A tryptophan in a surface loop was the landmark of this site on the CENP-V/GFA domain-containing protein from Enterococcus. The starting design, a helical minibinder of 71 residues, gathered side chains around it from several directions.

Target sequence: MDVSGSCLCGKVTINLTGVAKEITVCHCSLCQKFHGGPMFALAPCAEDQIALQGAKWLRRYDSSEWAQRGFCSQCGSSLFFYLKEAHTYFFAAGLFGNLPEAVLTEEIYTKDQPHFYHFAEPTTRWQKLQNP

Starting binder sequence: GPSVDGFSDKQLKRAIKLLTRAIFENSNDKEVLKRVYRMAMSEKPDDYEDIAEALIELAGPHAEPVVKEVQ

Co-folded model of the target and the binder:
């Protein structure tokens, strides 16, 4: 998929090229706090797949030794999860609107999923990392 | 294979970081990267040991130098 999106206020705009259509949703408690719900993550993007404008409005939170979480400093929109050593971004799908080709195929950290929601889509569900 | 038994949370965090580096330096396979993503999205201390063990398996022969360095 080639897709375009932005933060809520429009100061950060993002163009992605060659993104796979499969969406993973993460239910972990840190995603719940950062996104106000589970994170619907686009497939991994390398730096050469990303064109970002408005970088002065991009802030990064060093959430762990191996990761950062990016957000817009003007409006607070959650943008991505970033693996530092792999130089790999996972953008929040909601930044890109409807995404007519995208499909929800995988749910991770379902052990942390709040009881108040469930999805109708048939997905592969992982309680933890490598659960079969 | 290498083990993280007895590692502190500080050692586990360091191991996770260096294991993701080792995996990435030795593979650009998108399926491998998706597995790293699934393993590393939780940043909770309760998950550190499980993440490190899963990354050790994924890193294969590249895991041992990392585990030794962190010890």
């Amino acid at each position: 998929m080639d897709v375009s999106g932005s933060c809520l206020c429009g100061k950060v705009t993002i163009n992605l090229t060659g993104v796979a259509k499969e969406i993973t949703v993460c239910h972990c408690s840190l995603c719940q706090k950062f996104h106000g719900g589970p994170m619907f993550a686009l497939a991994p993007c390398a730096e050469d797949q990303i064109a970002l404008q408005g970088a002065k409005w991009l802030r990064r939170y060093d959430s762990s030794e191996w990761a950062q979480r990016g957000f817009c400093s003007q409006c607070g929109s959650s943008l991505f999860f970033y693996l530092k050593e792999a130089h790999t971004y996972f953008f929040a799908a909601g930044l890109f609107g409807n995404l007519p080709e995208a499909v929800l195929t995988e749910e991770i950290y379902t052990k942390d999923q709040p009881h108040f929601y469930h999805f109708a889509e048939p997905t592969t569900r992982w309680q933890k990392l490598q659960n079969p | 294979g290498p083990s993280v038994d007895g590692f502190s949370d500080k050692q586990l965090k360091r191991a996770i970081k260096l294991l993701t580096r080792a995996i990435f330096e030795n593979s650009n396979d998108k399926e491998v990267l998706k597995r790293v993503y699934r393993m590393a999205m939780s940043e909770k201390p309760d998950d550190y040991e499980d993440i490190a063990e899963a990354l050790i398996e994924l890193a294969g022969p590249h895991a041992e130098p990392v585990v030794k360095e962190v010890q």

All structures and binding outcomes described here were predicted by computation, and none was measured.

The tryptophan, target W66, was touched by binder K13, I16, E43 and Y48. Binder E43 also made hydrogen bonds with target S63 and S64 and a salt bridge with target R69. From the binder's first helix, K17 and R21 paired with target E85, while from its second, Y37 and M41 lay against largely nonpolar surface.

## Variant 1: K17T and I51V

Substituting K17T in the binder's first helix and I51V in its third left predicted affinity about the same. Threonine still touched target E65 but lost the lysine's salt bridge with target E85. Valine, a carbon smaller than isoleucine, lost target L129 and only grazed target Y109. Neither lost contact appeared essential, and the starting sequence remained the working design.

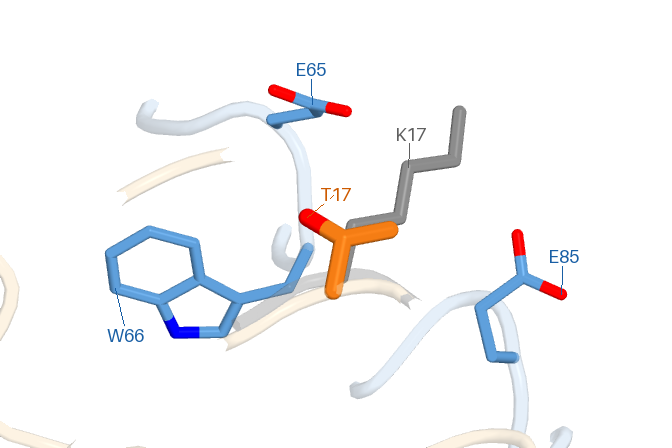
K17T near target E65, W66 and E85, with the old side chain in gray, the new one in orange and target residues in blue. Throughout, dashed lines are the polar contacts of just the one model drawn; a bond that most other predictions lack is treated as absent in the text.

## Variant 2: M39L

With M39L in its second helix, the binder was predicted to bind better. Leucine kept methionine's contact with target L129, although the backbone hydrogen bond to target Y109 was lost. Elsewhere, binder T20 and Y37 gained packing against target L83, and Y37 also reached target T88. The branched, less flexible side chain may have seated the helices more favorably. M39L was carried forward.

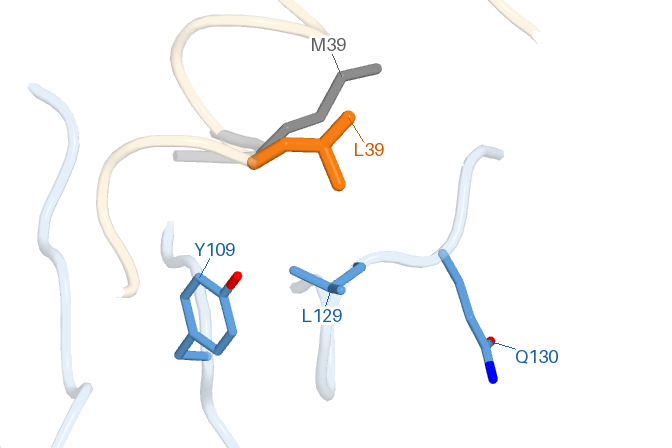
M39L with target Y109, L129 and Q130.

## Variant 3: K17N

The single substitution K17N was predicted to weaken binding greatly. Asparagine lay against target E65 and W66 with no salt bridge to target E85, and binder T20 lost its packing on target L83 and E85. Threonine had given up the same bridge without evident cost, so charge alone was an unlikely explanation. Asparagine is a poor helix former and may have disturbed how this helix sat. The working design kept K17.

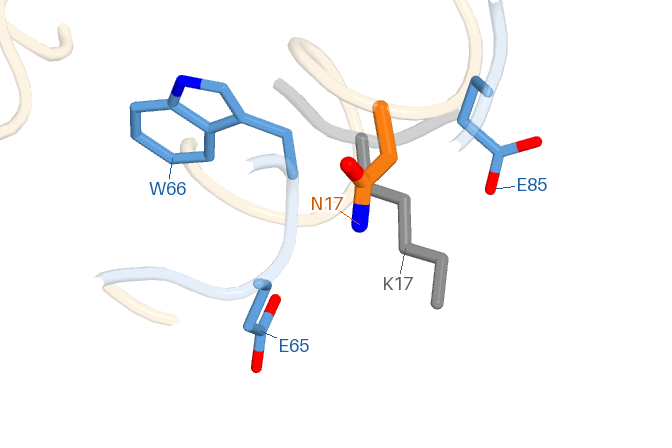
K17N with target E65, W66 and E85.

## Variant 4: Y37F, R38I and I51W

When Y37F and R38I in the second helix were combined with I51W in the third, the modelled interface deteriorated. Binder F37 kept target F90 and gained F81, but lost target P44, L83 and T88. Binder I38 touched target I108 and Y109 but could not replace arginine's salt bridge to target E106, which paired with binder K34 instead. The new tryptophan met target W66. A more hydrophobic surface was evidently not enough, though no single substitution could be blamed, and none was kept.

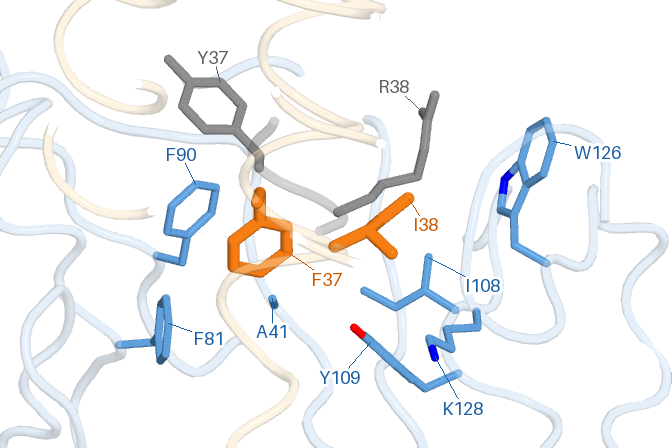
Y37F and R38I among target A41, F81, F90, I108, Y109, W126 and K128.

## Variant 5: R38K and A40L

Two second-helix substitutions, R38K and A40L, made little difference to predicted binding. Lysine preserved the salt bridge with target E106 but lacked arginine's packing against target I108 and W126. Leucine retained the backbone hydrogen bond to target W66 and added packing on that residue. The gain and loss may have cancelled, or both may have been minor. The working design was unchanged.

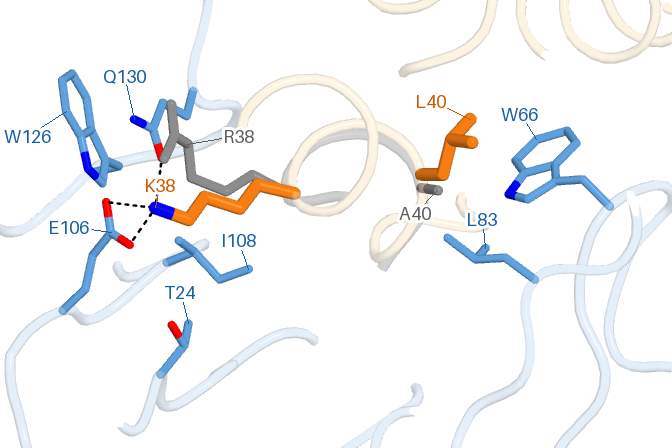
R38K and A40L with target residues including W66, L83, E106, I108 and W126.

## Variant 6: R38N, E43L and D47S

Combining R38N in the second helix, E43L in the following loop and D47S in the third helix gave much lower predicted affinity. Leucine still touched target W66, but had no carboxylate to accept hydrogen bonds from target S63 and S64 or to pair with target R69. Binder N38 replaced the salt bridge to target E106 with a hydrogen bond, and binder S47 lost the bridge to target K128. Each substitution removed a charged interaction, so their costs could not be separated. All were discarded.

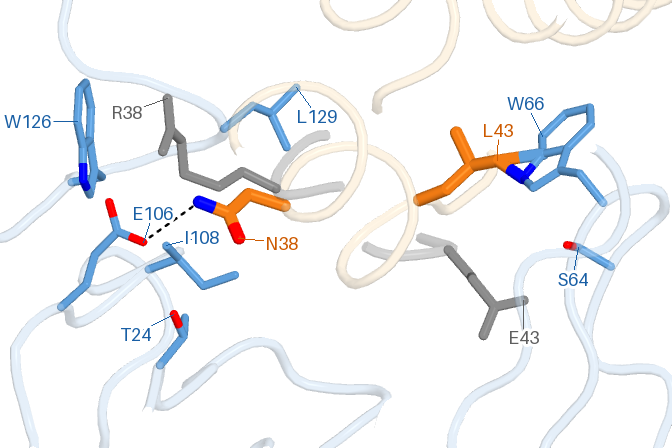
E43L and R38N with target residues including S64, W66, E106, I108 and W126.

## Variant 7: F24Y, M41V and E43L

A variant carrying F24Y, M41V and E43L was predicted to bind far worse. In the first helix, binder Y24 kept target A86 and exchanged target L83 for H87. In the second, binder V41 stayed against target C26 and F81 but no longer reached target I108. Leucine again removed the polar bonds to target S63, S64 and R69. Its presence in two large setbacks made E43L a suspect, without isolating it, and the variant was set aside.

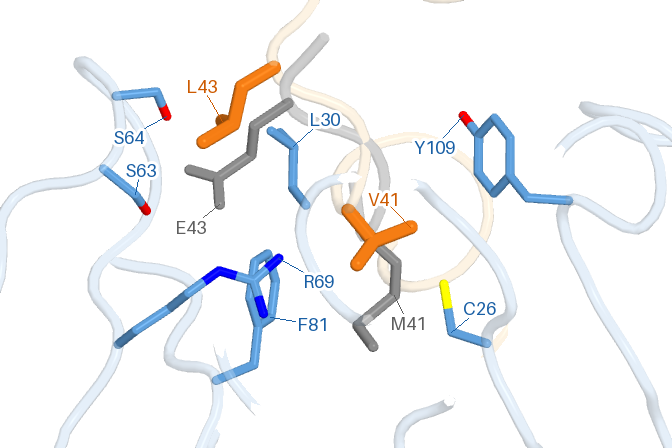
E43L and M41V among target C26, L30, S63, S64, R69, F81 and Y109.

## Variant 8: Y48I

In the third helix, Y48I was predicted to strengthen binding. Tyrosine had rested against target W66, whereas isoleucine hardly reached it, and nothing was gained elsewhere. The contacts did not explain the improvement. Y48I joined M39L in the working design.

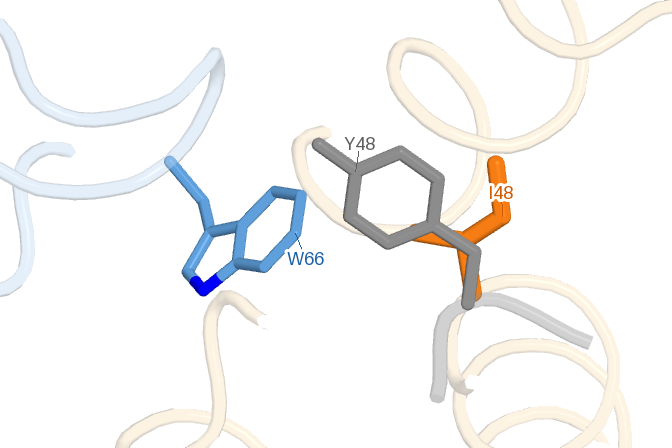
Y48I beside target W66.

## Variant 9: I16F and R35L

With I16F in the first helix and R35L in the second, the modelled interface deteriorated sharply. Phenylalanine touched target W66 as isoleucine had, but neighboring binder K17 lost its contact with target E65 and its bridge to target E85. Leucine lost arginine's hydrogen bond to target Q130. The bulky ring may have crowded the tryptophan and displaced the first helix, though I16F was not tested alone. Neither substitution was retained.

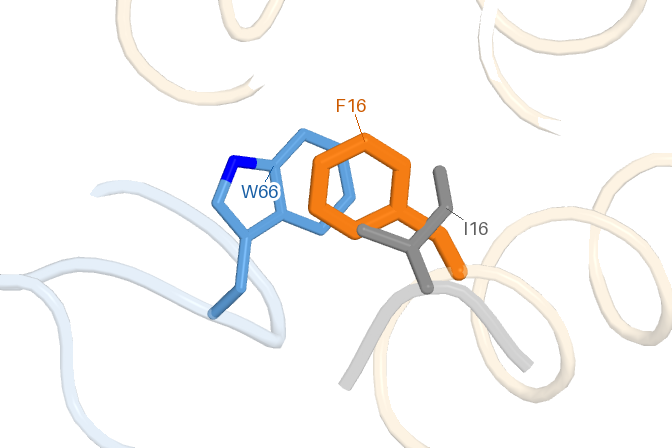
I16F beside target W66.

## Variant 10: D47T

The third-helix substitution D47T lowered predicted affinity. In the working design, aspartate made a hydrogen bond to target Y109 and a salt bridge with target K128. Threonine kept only the packing on Y109, suggesting that a carboxylate suited this lysine-bearing edge of the target better than a neutral side chain. Binder D47 stayed.

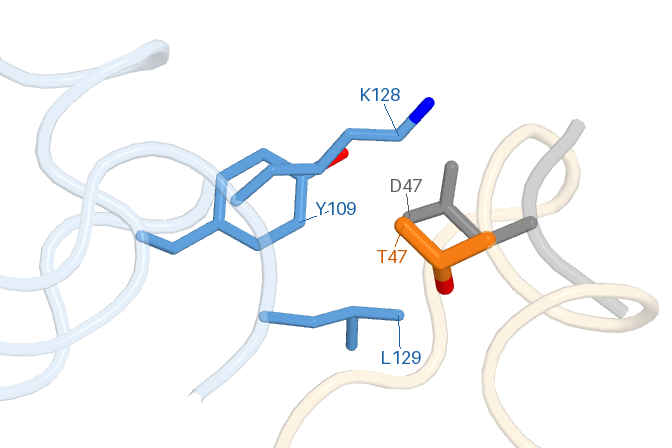
D47T with target Y109, K128 and L129.

## Variant 11: K13Q and K44S

Replacing two binder lysines, through K13Q in the first helix and K44S in the loop after the second, improved the modelled interface. Glutamine kept the contacts with target E65 and W66, added target S64 and made a hydrogen bond to the backbone of E65. Binder K44 had paired with target D112 while sitting close to the like charge of target K111. Serine shed both interactions and merely brushed target S29 and L30. The new hydrogen bond, relief of repulsion or both could have helped, and the pair was carried forward.

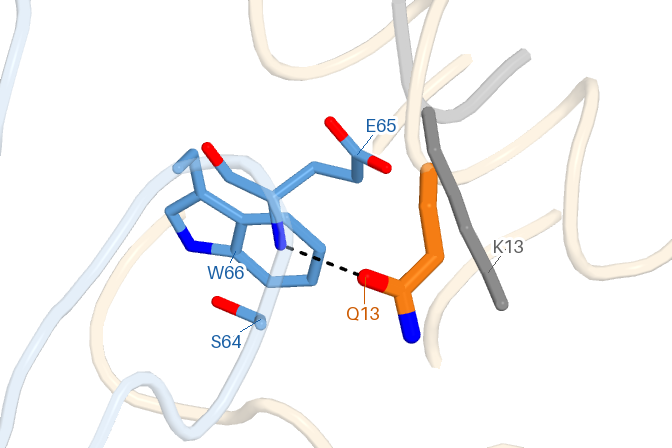
K13Q with target S64, E65 and W66.

## Variant 12: S27N, A54E and P65S

Together, S27N in a loop, A54E in the third helix and P65S in the fourth left predicted binding essentially unchanged. Binder positions 27 and 65 had no lasting contact with the target before or after. Glutamate reached farther than alanine, touching target L129 and forming a hydrogen bond with target Q130. An exposed hydrogen bond often gains little over bonding to water, which may have applied here. The variant was not adopted.

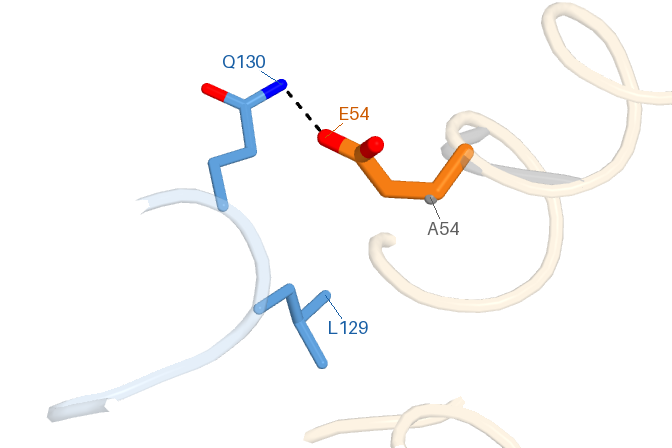
A54E with target L129 and Q130.

## Variant 13: R35A

Trimming a second-helix arginine with R35A had no clear effect on predicted affinity. By this stage the arginine only skimmed target Q130, and alanine made no persistent contact. The working design kept R35, but its apparent dispensability pointed toward I16F as the likelier problem in variant 9.

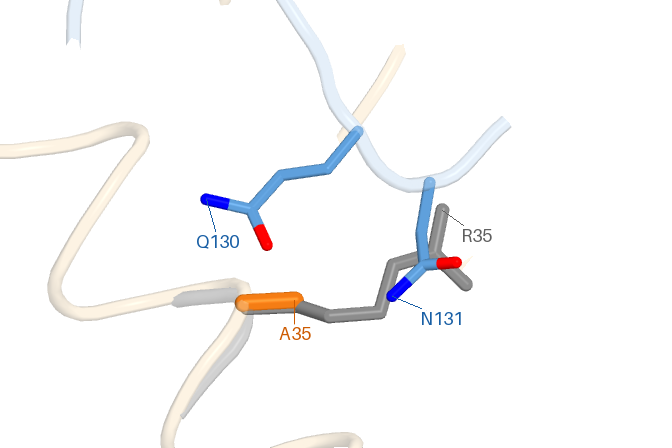
R35A with target Q130 and N131.

## Variant 14: R35A, I48Y and E57S

When R35A was joined by I48Y and E57S in the third helix, the design was predicted to bind better. The restored tyrosine lay against target W66, as isoleucine by then also did, while binder A35 and S57 had no stable target partners. The contacts offered no clear explanation. R35A alone had been neutral and removing this tyrosine had earlier helped, so the effect may have depended on E57S or on the surrounding sequence. All three entered the working design.

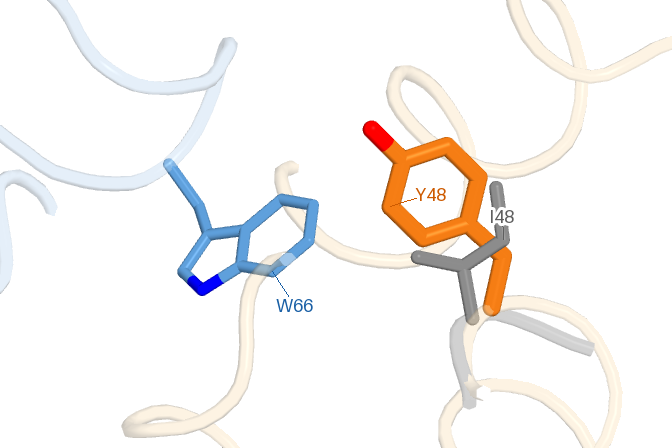
I48Y beside target W66.

## Variant 15: R21K

After R21K in the first helix, predicted affinity held about level. Lysine still touched target E85 but did not form arginine's salt bridge, and binder T20 lost contact with the same glutamate. The remaining bridge from binder K17 may have been sufficient. The working design retained R21.

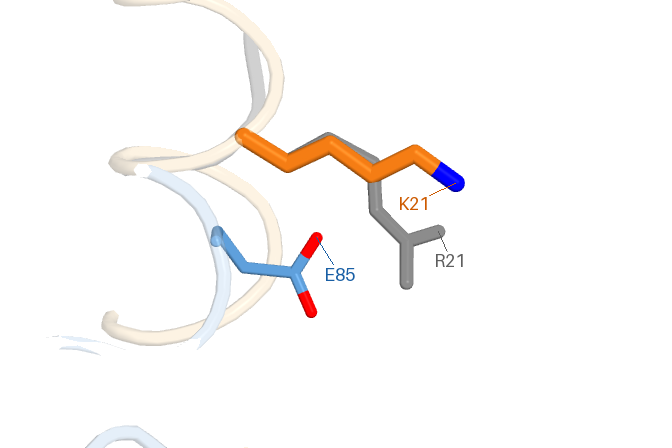
R21K beside target E85.

## Variant 16: F24Y and E43Y

Pairing F24Y in the first helix with E43Y in the loop was predicted to weaken binding severely. Binder Y24 added target H87 to its contact with target A86. Binder Y43 left the glutamate's partners, target S63, S64 and R69, for target S29 and L30. The whole binder shifted, and its Q13 lost the hydrogen bond to target E65. A large neutral ring probably could not substitute for the carboxylate, although F24Y may have contributed. Both were rejected.

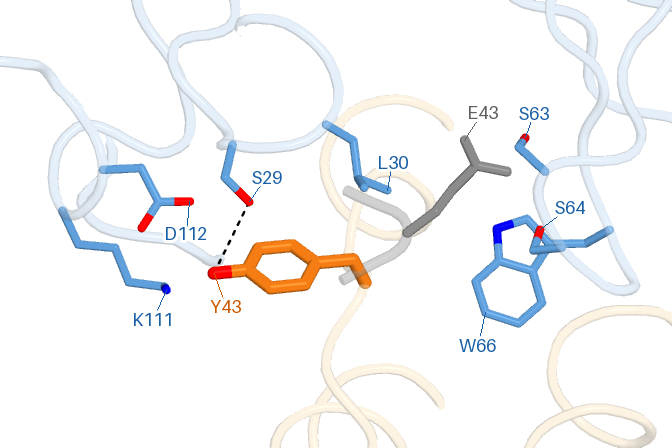
E43Y among target S29, L30, S63, S64, W66, K111 and D112.

## The final design and the target's preferences

The best design overall was variant 14, which differed from the start by K13Q, R35A, M39L, K44S and E57S and was predicted to bind far better.

Final binder sequence: GPSVDGFSDKQLQRAIKLLTRAIFENSNDKEVLKAVYRLAMSESPDDYEDIAEALISLAGPHAEPVVKEVQ

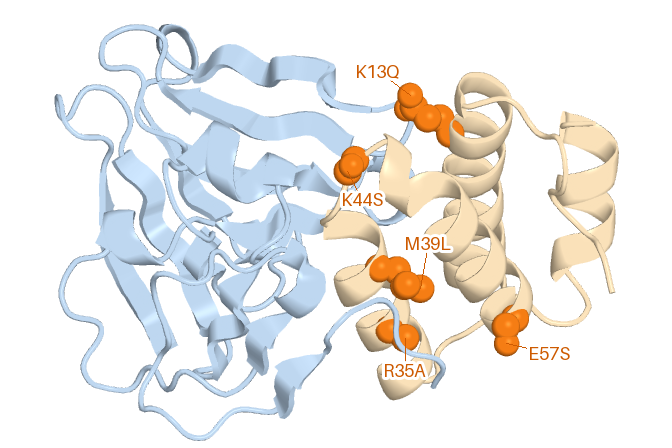
The whole final complex, with the target in pale blue, the binder in pale orange and side chains that differ from the start as orange spheres.

The predictions favored a glutamate at binder position 43, bonded to target S63, S64 and R69. Every variant that replaced it fared far worse, though each carried other substitutions too. Around target W66, they favored binder Q13, I16 and Y48, with the choice between tyrosine and isoleucine at position 48 apparently depending on context. Glutamine at 13 was favored together with a small, neutral serine at binder position 44.

On the binder's second helix, the models preferred leucine to methionine at position 39, against target L129. Aromatic binder Y37 covered target L83 and F90, and the long, nonpolar binder M41 reached target F81 and I108. Complementary charges flanked this packing: binder K17 and R21 faced target E85, a basic residue at binder position 38 faced target E106, and binder D47 faced target K111 or K128. Either bridge to E85 could be lost in some variant without a clear predicted penalty.

On the binder, the predictions argued against asparagine at 17 and threonine at 47 and, less directly, against leucine or tyrosine at 43, phenylalanine at 16 and an uncharged residue at 38. Extra contacts near target Q130 brought no evident gain in predicted affinity.